The target was a bacterial four helix bundle protein: MSATNGKPGELTAISKAKDLVNHTMWASNKVFPKSVRFTLSQRMETAALDVLECLIEANEIFPRSAAETAERLDLQKRALTKCKLLLNLLDIALERGYIDIRRCEDWTKKILDVKNLTASWRKKDAARFSPKG

The starting nanobody, numbered sequentially along its chain, was: EVQLVESGGGVVQPGGSLRLSCAASGFPFGHYQMSWVRQAPGKGPEWVSRISAITGTTYYADSVKGRFTISRDNSKNTLYLQMNSLRPEDTALYYCARWDYKKNRFDSSSQGTLVTVSS

Backbone model:
Amino acid sequence: MSATNGKPGELTAISKAKDLVNHTMWASNKVFPKSVRFTLSQRMETAALDVLECLIEANEIFPRSAAETAERLDLQKRALTKCKLLLNLLDIALERGYIDIRRCEDWTKKILDVKNLTASWRKKDAARFSPKG
Amino acid sequence: EVQLVESGGGVVQPGGSLRLSCAASGFPFGHYQMSWVRQAPGKGPEWVSRISAITGTTYYADSVKGRFTISRDNSKNTLYLQMNSLRPEDTALYYCARWDYKKNRFDSSSQGTLVTVSS
Repeated sequence: MSATNGKPGELTAISKAKDLVNHTMWASNKVFPKSVRFTLSQRMETAALDVLECLIEANEIFPRSAAETAERLDLQKRALTKCKLLLNLLDIALERGYIDIRRCEDWTKKILDVKNLTASWRKKDAARFSPKG
Repeated sequence: EVQLVESGGGVVQPGGSLRLSCAASGFPFGHYQMSWVRQAPGKGPEWVSRISAITGTTYYADSVKGRFTISRDNSKNTLYLQMNSLRPEDTALYYCARWDYKKNRFDSSSQGTLVTVSS
């Protein structure tokens, strides 16, 4: 998956979000006990899907106004919040012994890849689209 | 080889402060829940505080809430305990420990640093 022309940070974040969704769907089926299928597993799956949705929506807004800039930045912030939720839910899974450290490490890396790319994207957008005075 | 080496102990008057450090090596520190445990003279071990692996969520024994702060710096593989408003009953050997979730026990600990709180 080489860099794309144009906006490689945004496309990379969305690609990593898809990877996170795929991993989360797989892990919730194979790793977590059935007893948390409709609680912890479902919430993690929903949060991962929300991350992807928010980033796709943010990428579709080409700001032409202060309001559109705010909407784009808010969607990125909501994606970051869902990544934080995922990390907290993963903490809970680890503490309850539902997942071992190796699987937790792999999953954490995928969440952090999305989170860090999204944070960088948002920082650049804030600088690019904010009034300079 | 898992190593945990603590420092920062000493003698302090009641109401004083100390900061303990625990340098970790030989394992992926950032993926482990870490704890501080203390053992007062003539007593068994008492859990003091822990910090979660992923989010850094902190937990404290009731006896230290509001006075002690656990933290970690994963870039330096170091665990910290800031101890404020120290009391004579905080006198103990303090050590850091790594939790084994599957065995429900500590599987590695440091040797300990003595904290003495006396007037």

All structures and binding outcomes here are predictions, with no measured affinities behind them.

The first design made the swap Y101F in the starting nanobody, which served as the template. Y101 had rested against target L94 and E95. Versus the template, the variant was predicted to be the weaker binder. It could not be placed reliably on the target, so why losing the hydroxyl mattered was unclear.

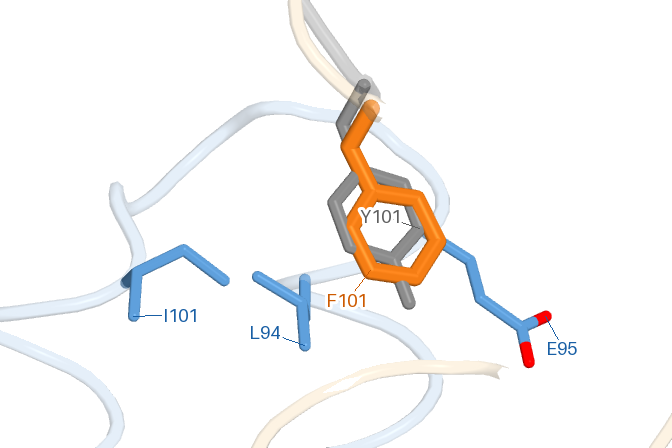
Y101F beside target L94, E95 and I101, with the old side chain gray, the new one orange and target residues blue. These views use one predicted model apiece and draw its polar contacts as dashes; the description keeps to bonds found in a majority of the models.

The next design combined Y32H, R50Y and S52G. Y32 had touched target I101, R50 had formed a salt bridge with target E95, and S52 had hydrogen-bonded to target D91. The predicted effect was weaker binding. No dependable pose emerged, but removing partners of the target's carboxylates was a plausible cost.

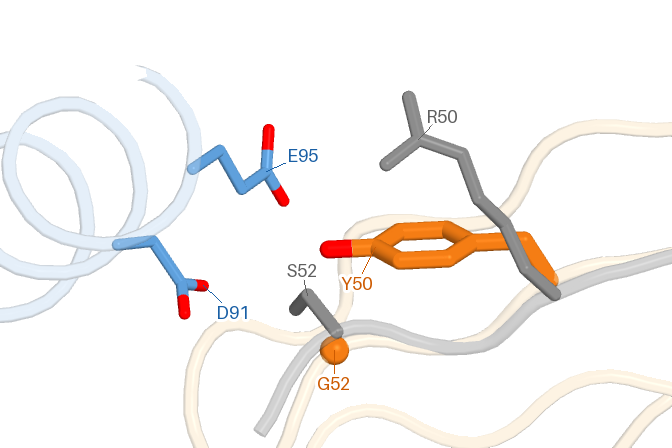
R50Y and S52G overlaid on the template's pose, near target D91 and E95.

Y32V, A53S and Y101N came together. The tyrosines had met target I101, L94 and E95, while A53 only grazed target D91 and L94. Following these swaps, the complex was predicted to be less stable. Its geometry was uncertain, and no single swap could be blamed.

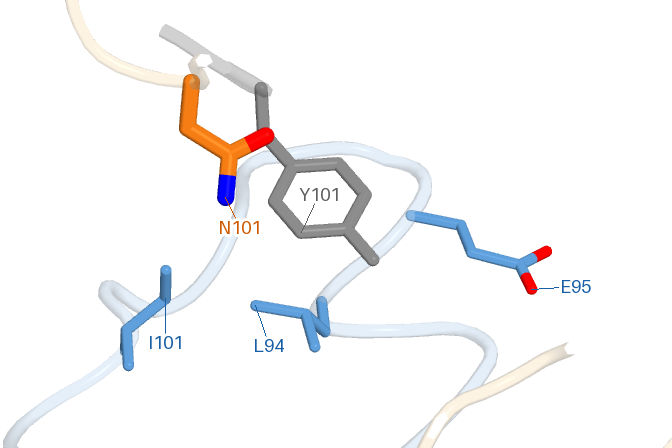
Y101N overlaid on the template's pose, near target L94, E95 and I101.

I54H was paired with G56N. I54 had nestled among target L87, L90, D91 and C104, its backbone hydrogen-bonding to D91, which G56 just brushed. The change seemed to hurt predicted binding. New contacts were unresolved, though polar histidine may have suited this largely nonpolar patch poorly.

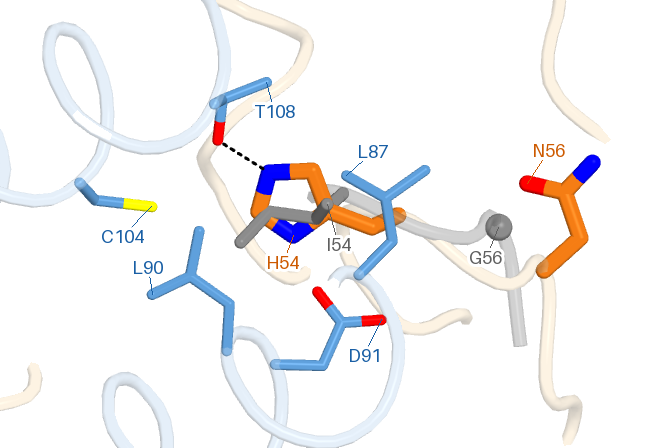
I54H and G56N with target L87, L90, D91 and C104.

T55K replaced a threonine that lay against target L87 and N88 and hydrogen-bonded to target D91 through both backbone and side chain. The modelled interaction lost strength against the template. Although the pose was unsettled, a long, flexible lysine probably could not reproduce the hydroxyl's short-range bond, despite its complementary charge.

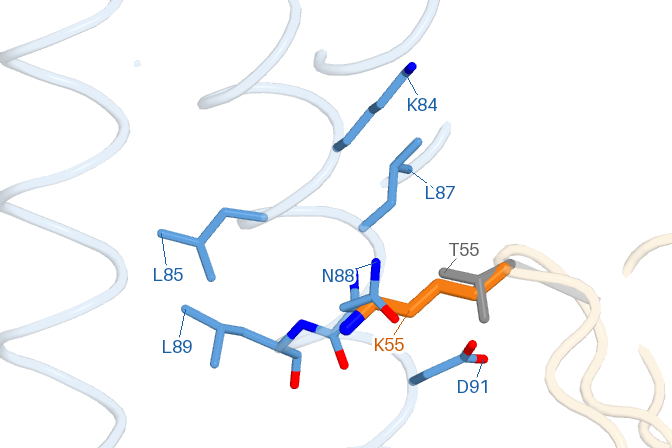
T55K overlaid on the template's pose, near target L87, N88 and D91.

Y32F and T55Y altered the binder's contact with target I101 and, again, the threonine bonded to target D91. This variant was predicted to bind more weakly than the template. No trustworthy placement was found; a bulky ring may have fitted poorly at position 55, but Y32F could also have contributed.

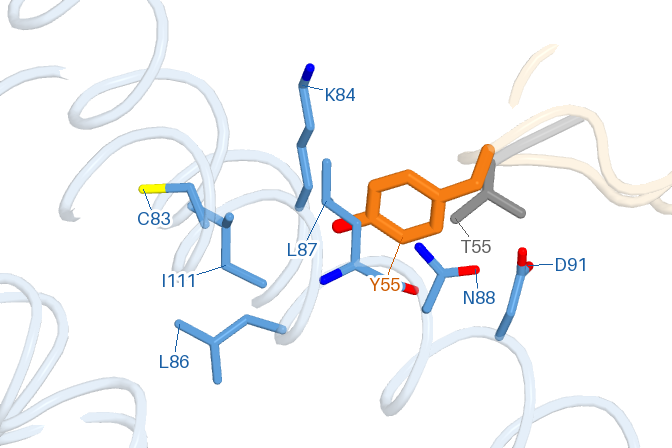
T55Y overlaid on the template's pose, near target L87, N88 and D91.

Another design carried H31R, I54L and G56N. H31 had leaned on target E105, I54 had occupied the patch around target L87, and G56 had skimmed target D91. The expected effect was a drop in binding. Without a clear pose, the contacts offered no explanation.

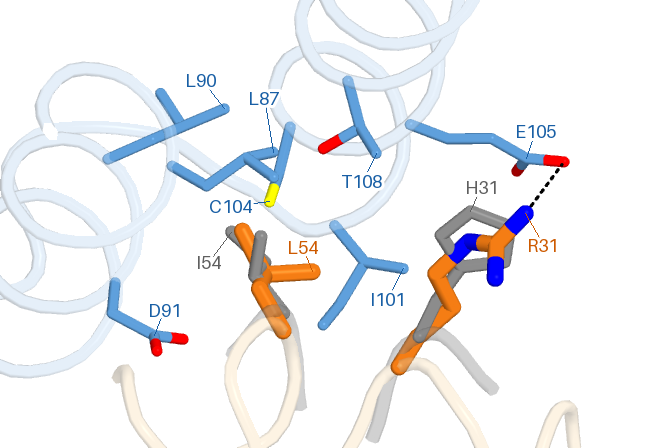
I54L and H31R with target L87, D91, C104 and E105.

H31F alone exchanged the histidine beside target E105 for a nonpolar ring. After the swap, the computed complex was more stable. F31 kept that contact and also reached target I101, C104 and T108, suggesting that phenylalanine covered this helix face more fully. This design became the template.

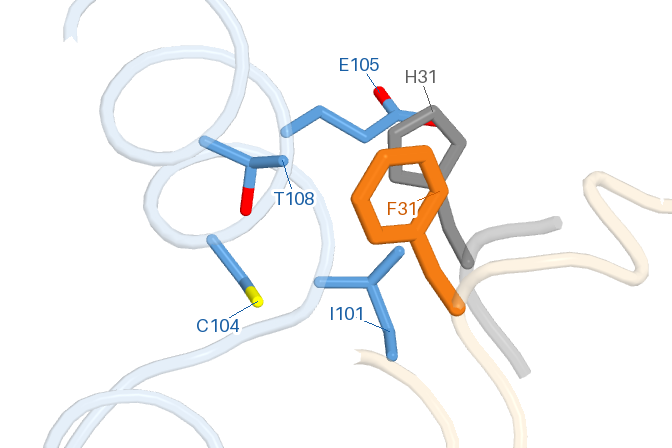
H31F with target I101, C104, E105 and T108.

S52R and Y101W were then introduced. S52 had bonded to target D91, and Y101 in this template touched target L94, E95 and I101. The change appeared to hurt predicted binding badly. The variant had no reliable pose, and either larger side chain might have crowded the interface.

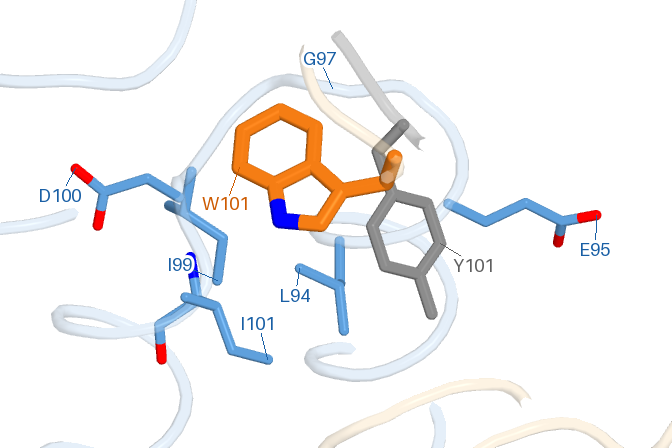
Y101W with target L94, E95 and I101.

I54V and Y101V shortened side chains that had met target L87, D91 and C104, and target L94, E95 and I101, respectively. The modelled interaction lost much of the template's strength. Reduced packing was a possible cause, though no firm structure supported it.

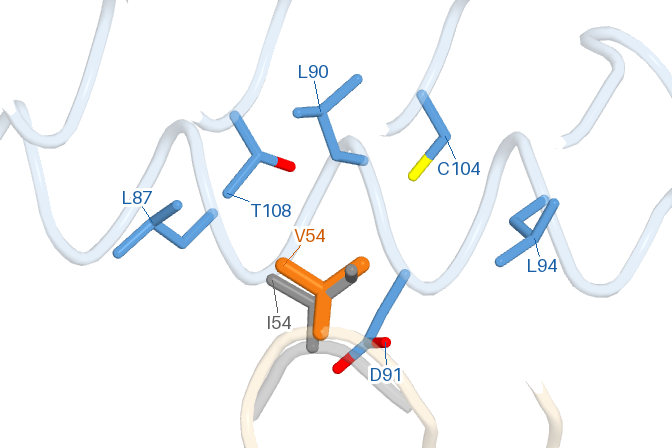
I54V with target L87, D91, L94 and C104.

S52T was combined with N104Q. S52 had hydrogen-bonded to target D91, whereas binder N104 had no persistent contact. Versus the template, this variant was predicted to be the stronger binder. T52 kept the bond and added contact with target E95, whose backbone formed a hydrogen bond with Q104. Binder Q33 also gained a bond to target E95, and I54 reached target L94. An added methyl and a longer amide may both have improved the fit. Both swaps were carried forward.

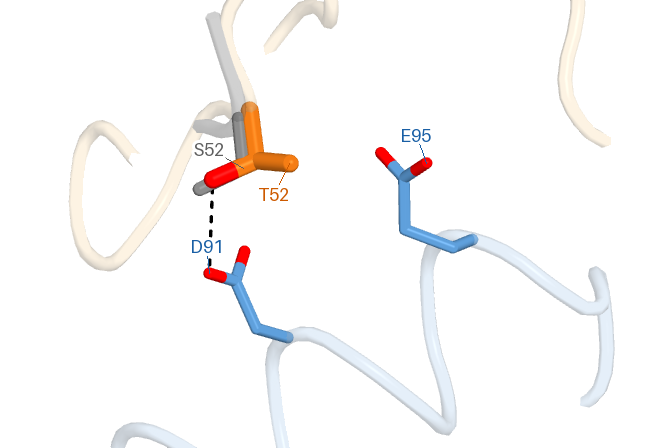
S52T with target D91 and E95.

Y32V, Y101R and D107E followed. Y32 had touched target I101, Y101 had covered target L94, E95 and I101, and binder D107 had no lasting contact. With these swaps, the complex was predicted to be more stable. R101 stayed against target L94 and hydrogen-bonded to the backbone of I99 in a target loop, while V32 and E107 made no regular contact. Binder P28 now met target I101 and W99 bonded to the backbone of target E95, although E95 lost its Q33 hydrogen bond and R50 salt bridge. The new contacts perhaps outweighed those losses, but no swap was isolated. This design became the template.

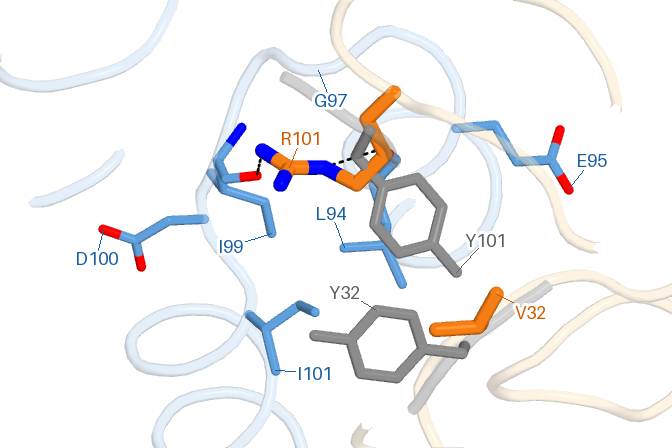
Y101R and Y32V with target L94, E95, I99 and I101.

T52R, T55Y and R101Y replaced the threonines bonded to target D91 and the arginine bonded to target I99. In the prediction, the change seemed to hurt greatly. No pose was convincing, but losing the hydroxyls beside D91 offered a likely partial explanation.

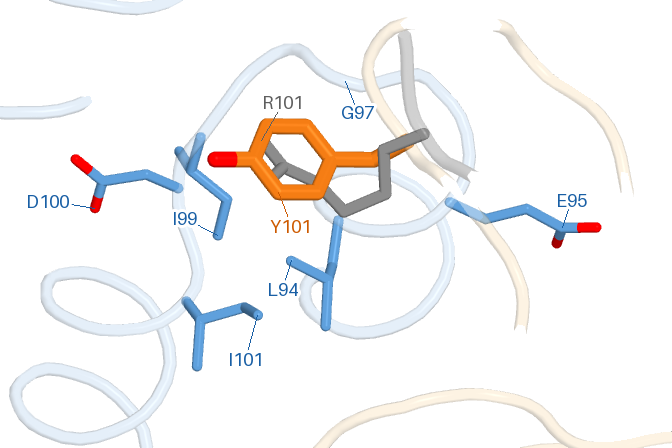
R101Y with target L94, E95 and I99.

Q33E and T52P changed a glutamine resting on target E95 and a threonine bonded to target D91. The computed interaction lost a great deal of strength against the template. E33 put a negative charge near target E95, and P52 only brushed target D91 and E95. Repulsion and the missing hydrogen bond probably both counted.

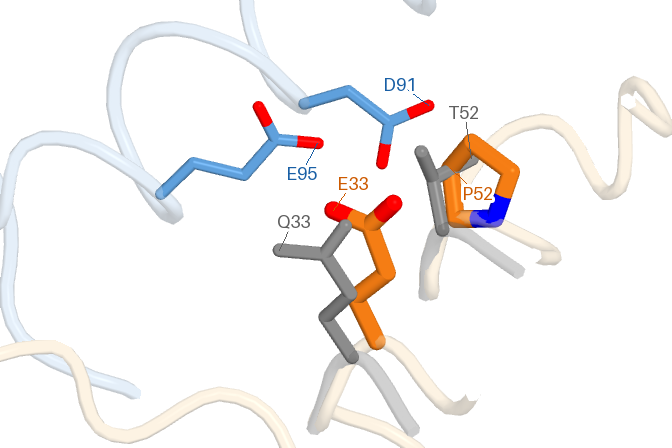
T52P and Q33E with target D91 and E95.

Q33Y was paired with R101Y. Q33 had touched target E95, while R101 had met target L94 and bonded to the backbone of target I99. The variant was computed to be a weaker binder than the template. Both tyrosines lay against target E95, Y101 also touched target L94, and I54 gained contact with target L90. This packing apparently did not make up for the lost backbone bond.

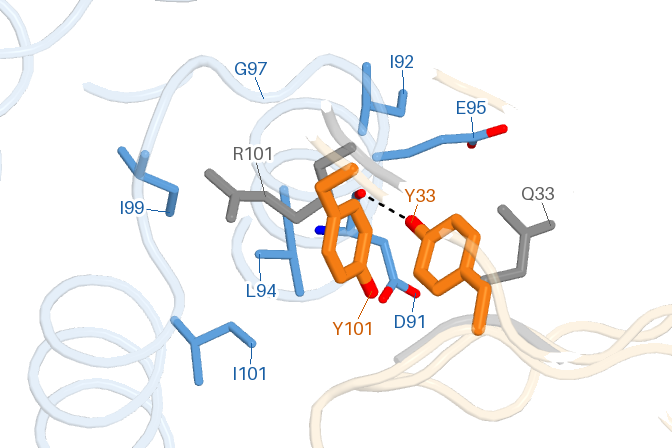
R101Y and Q33Y with target L94, E95 and I99.

The best design overall carried H31F, Y32V, S52T, Y101R, N104Q and D107E. It was predicted to bind far better than the start, with moderate confidence in its modelled interface.

Its sequence was: EVQLVESGGGVVQPGGSLRLSCAASGFPFGFVQMSWVRQAPGKGPEWVSRITAITGTTYYADSVKGRFTISRDNSKNTLYLQMNSLRPEDTALYYCARWDRKKQRFESSSQGTLVTVSS

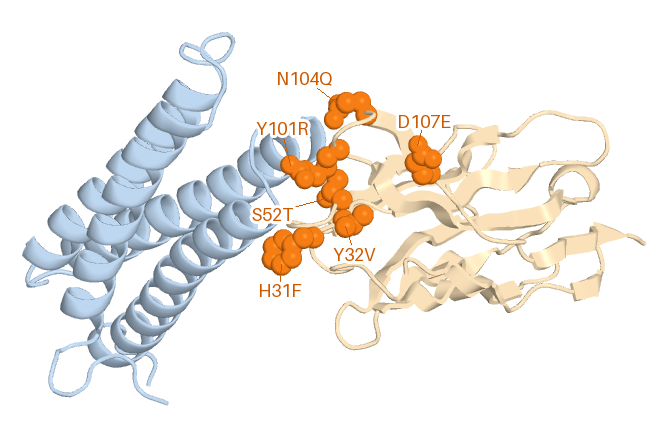
The final complex, with the target pale blue, the binder pale orange and side chains differing from the start as orange spheres.

The predictions favored small hydroxyl side chains at binder positions 52 and 55, both threonines in the best design, hydrogen-bonded to target D91. Nonpolar residues covered the neighboring helix surfaces, with I54 against target L87, L94 and C104, and F31 against target I101, C104 and E105. Long side chains able to donate hydrogen bonds reached the target's backbone: R101 at I99, and W99 and Q104 at E95. Of the retained swaps, only H31F was tested alone, so the others were supported only in combination.

The predictions disfavored lysine at binder position 55 and phenylalanine in place of tyrosine at 101. Combined swaps also argued, less directly, against bulky residues at 52 or 55, glycine or proline at 52, replacing I54, and a negative charge at 33 facing target E95.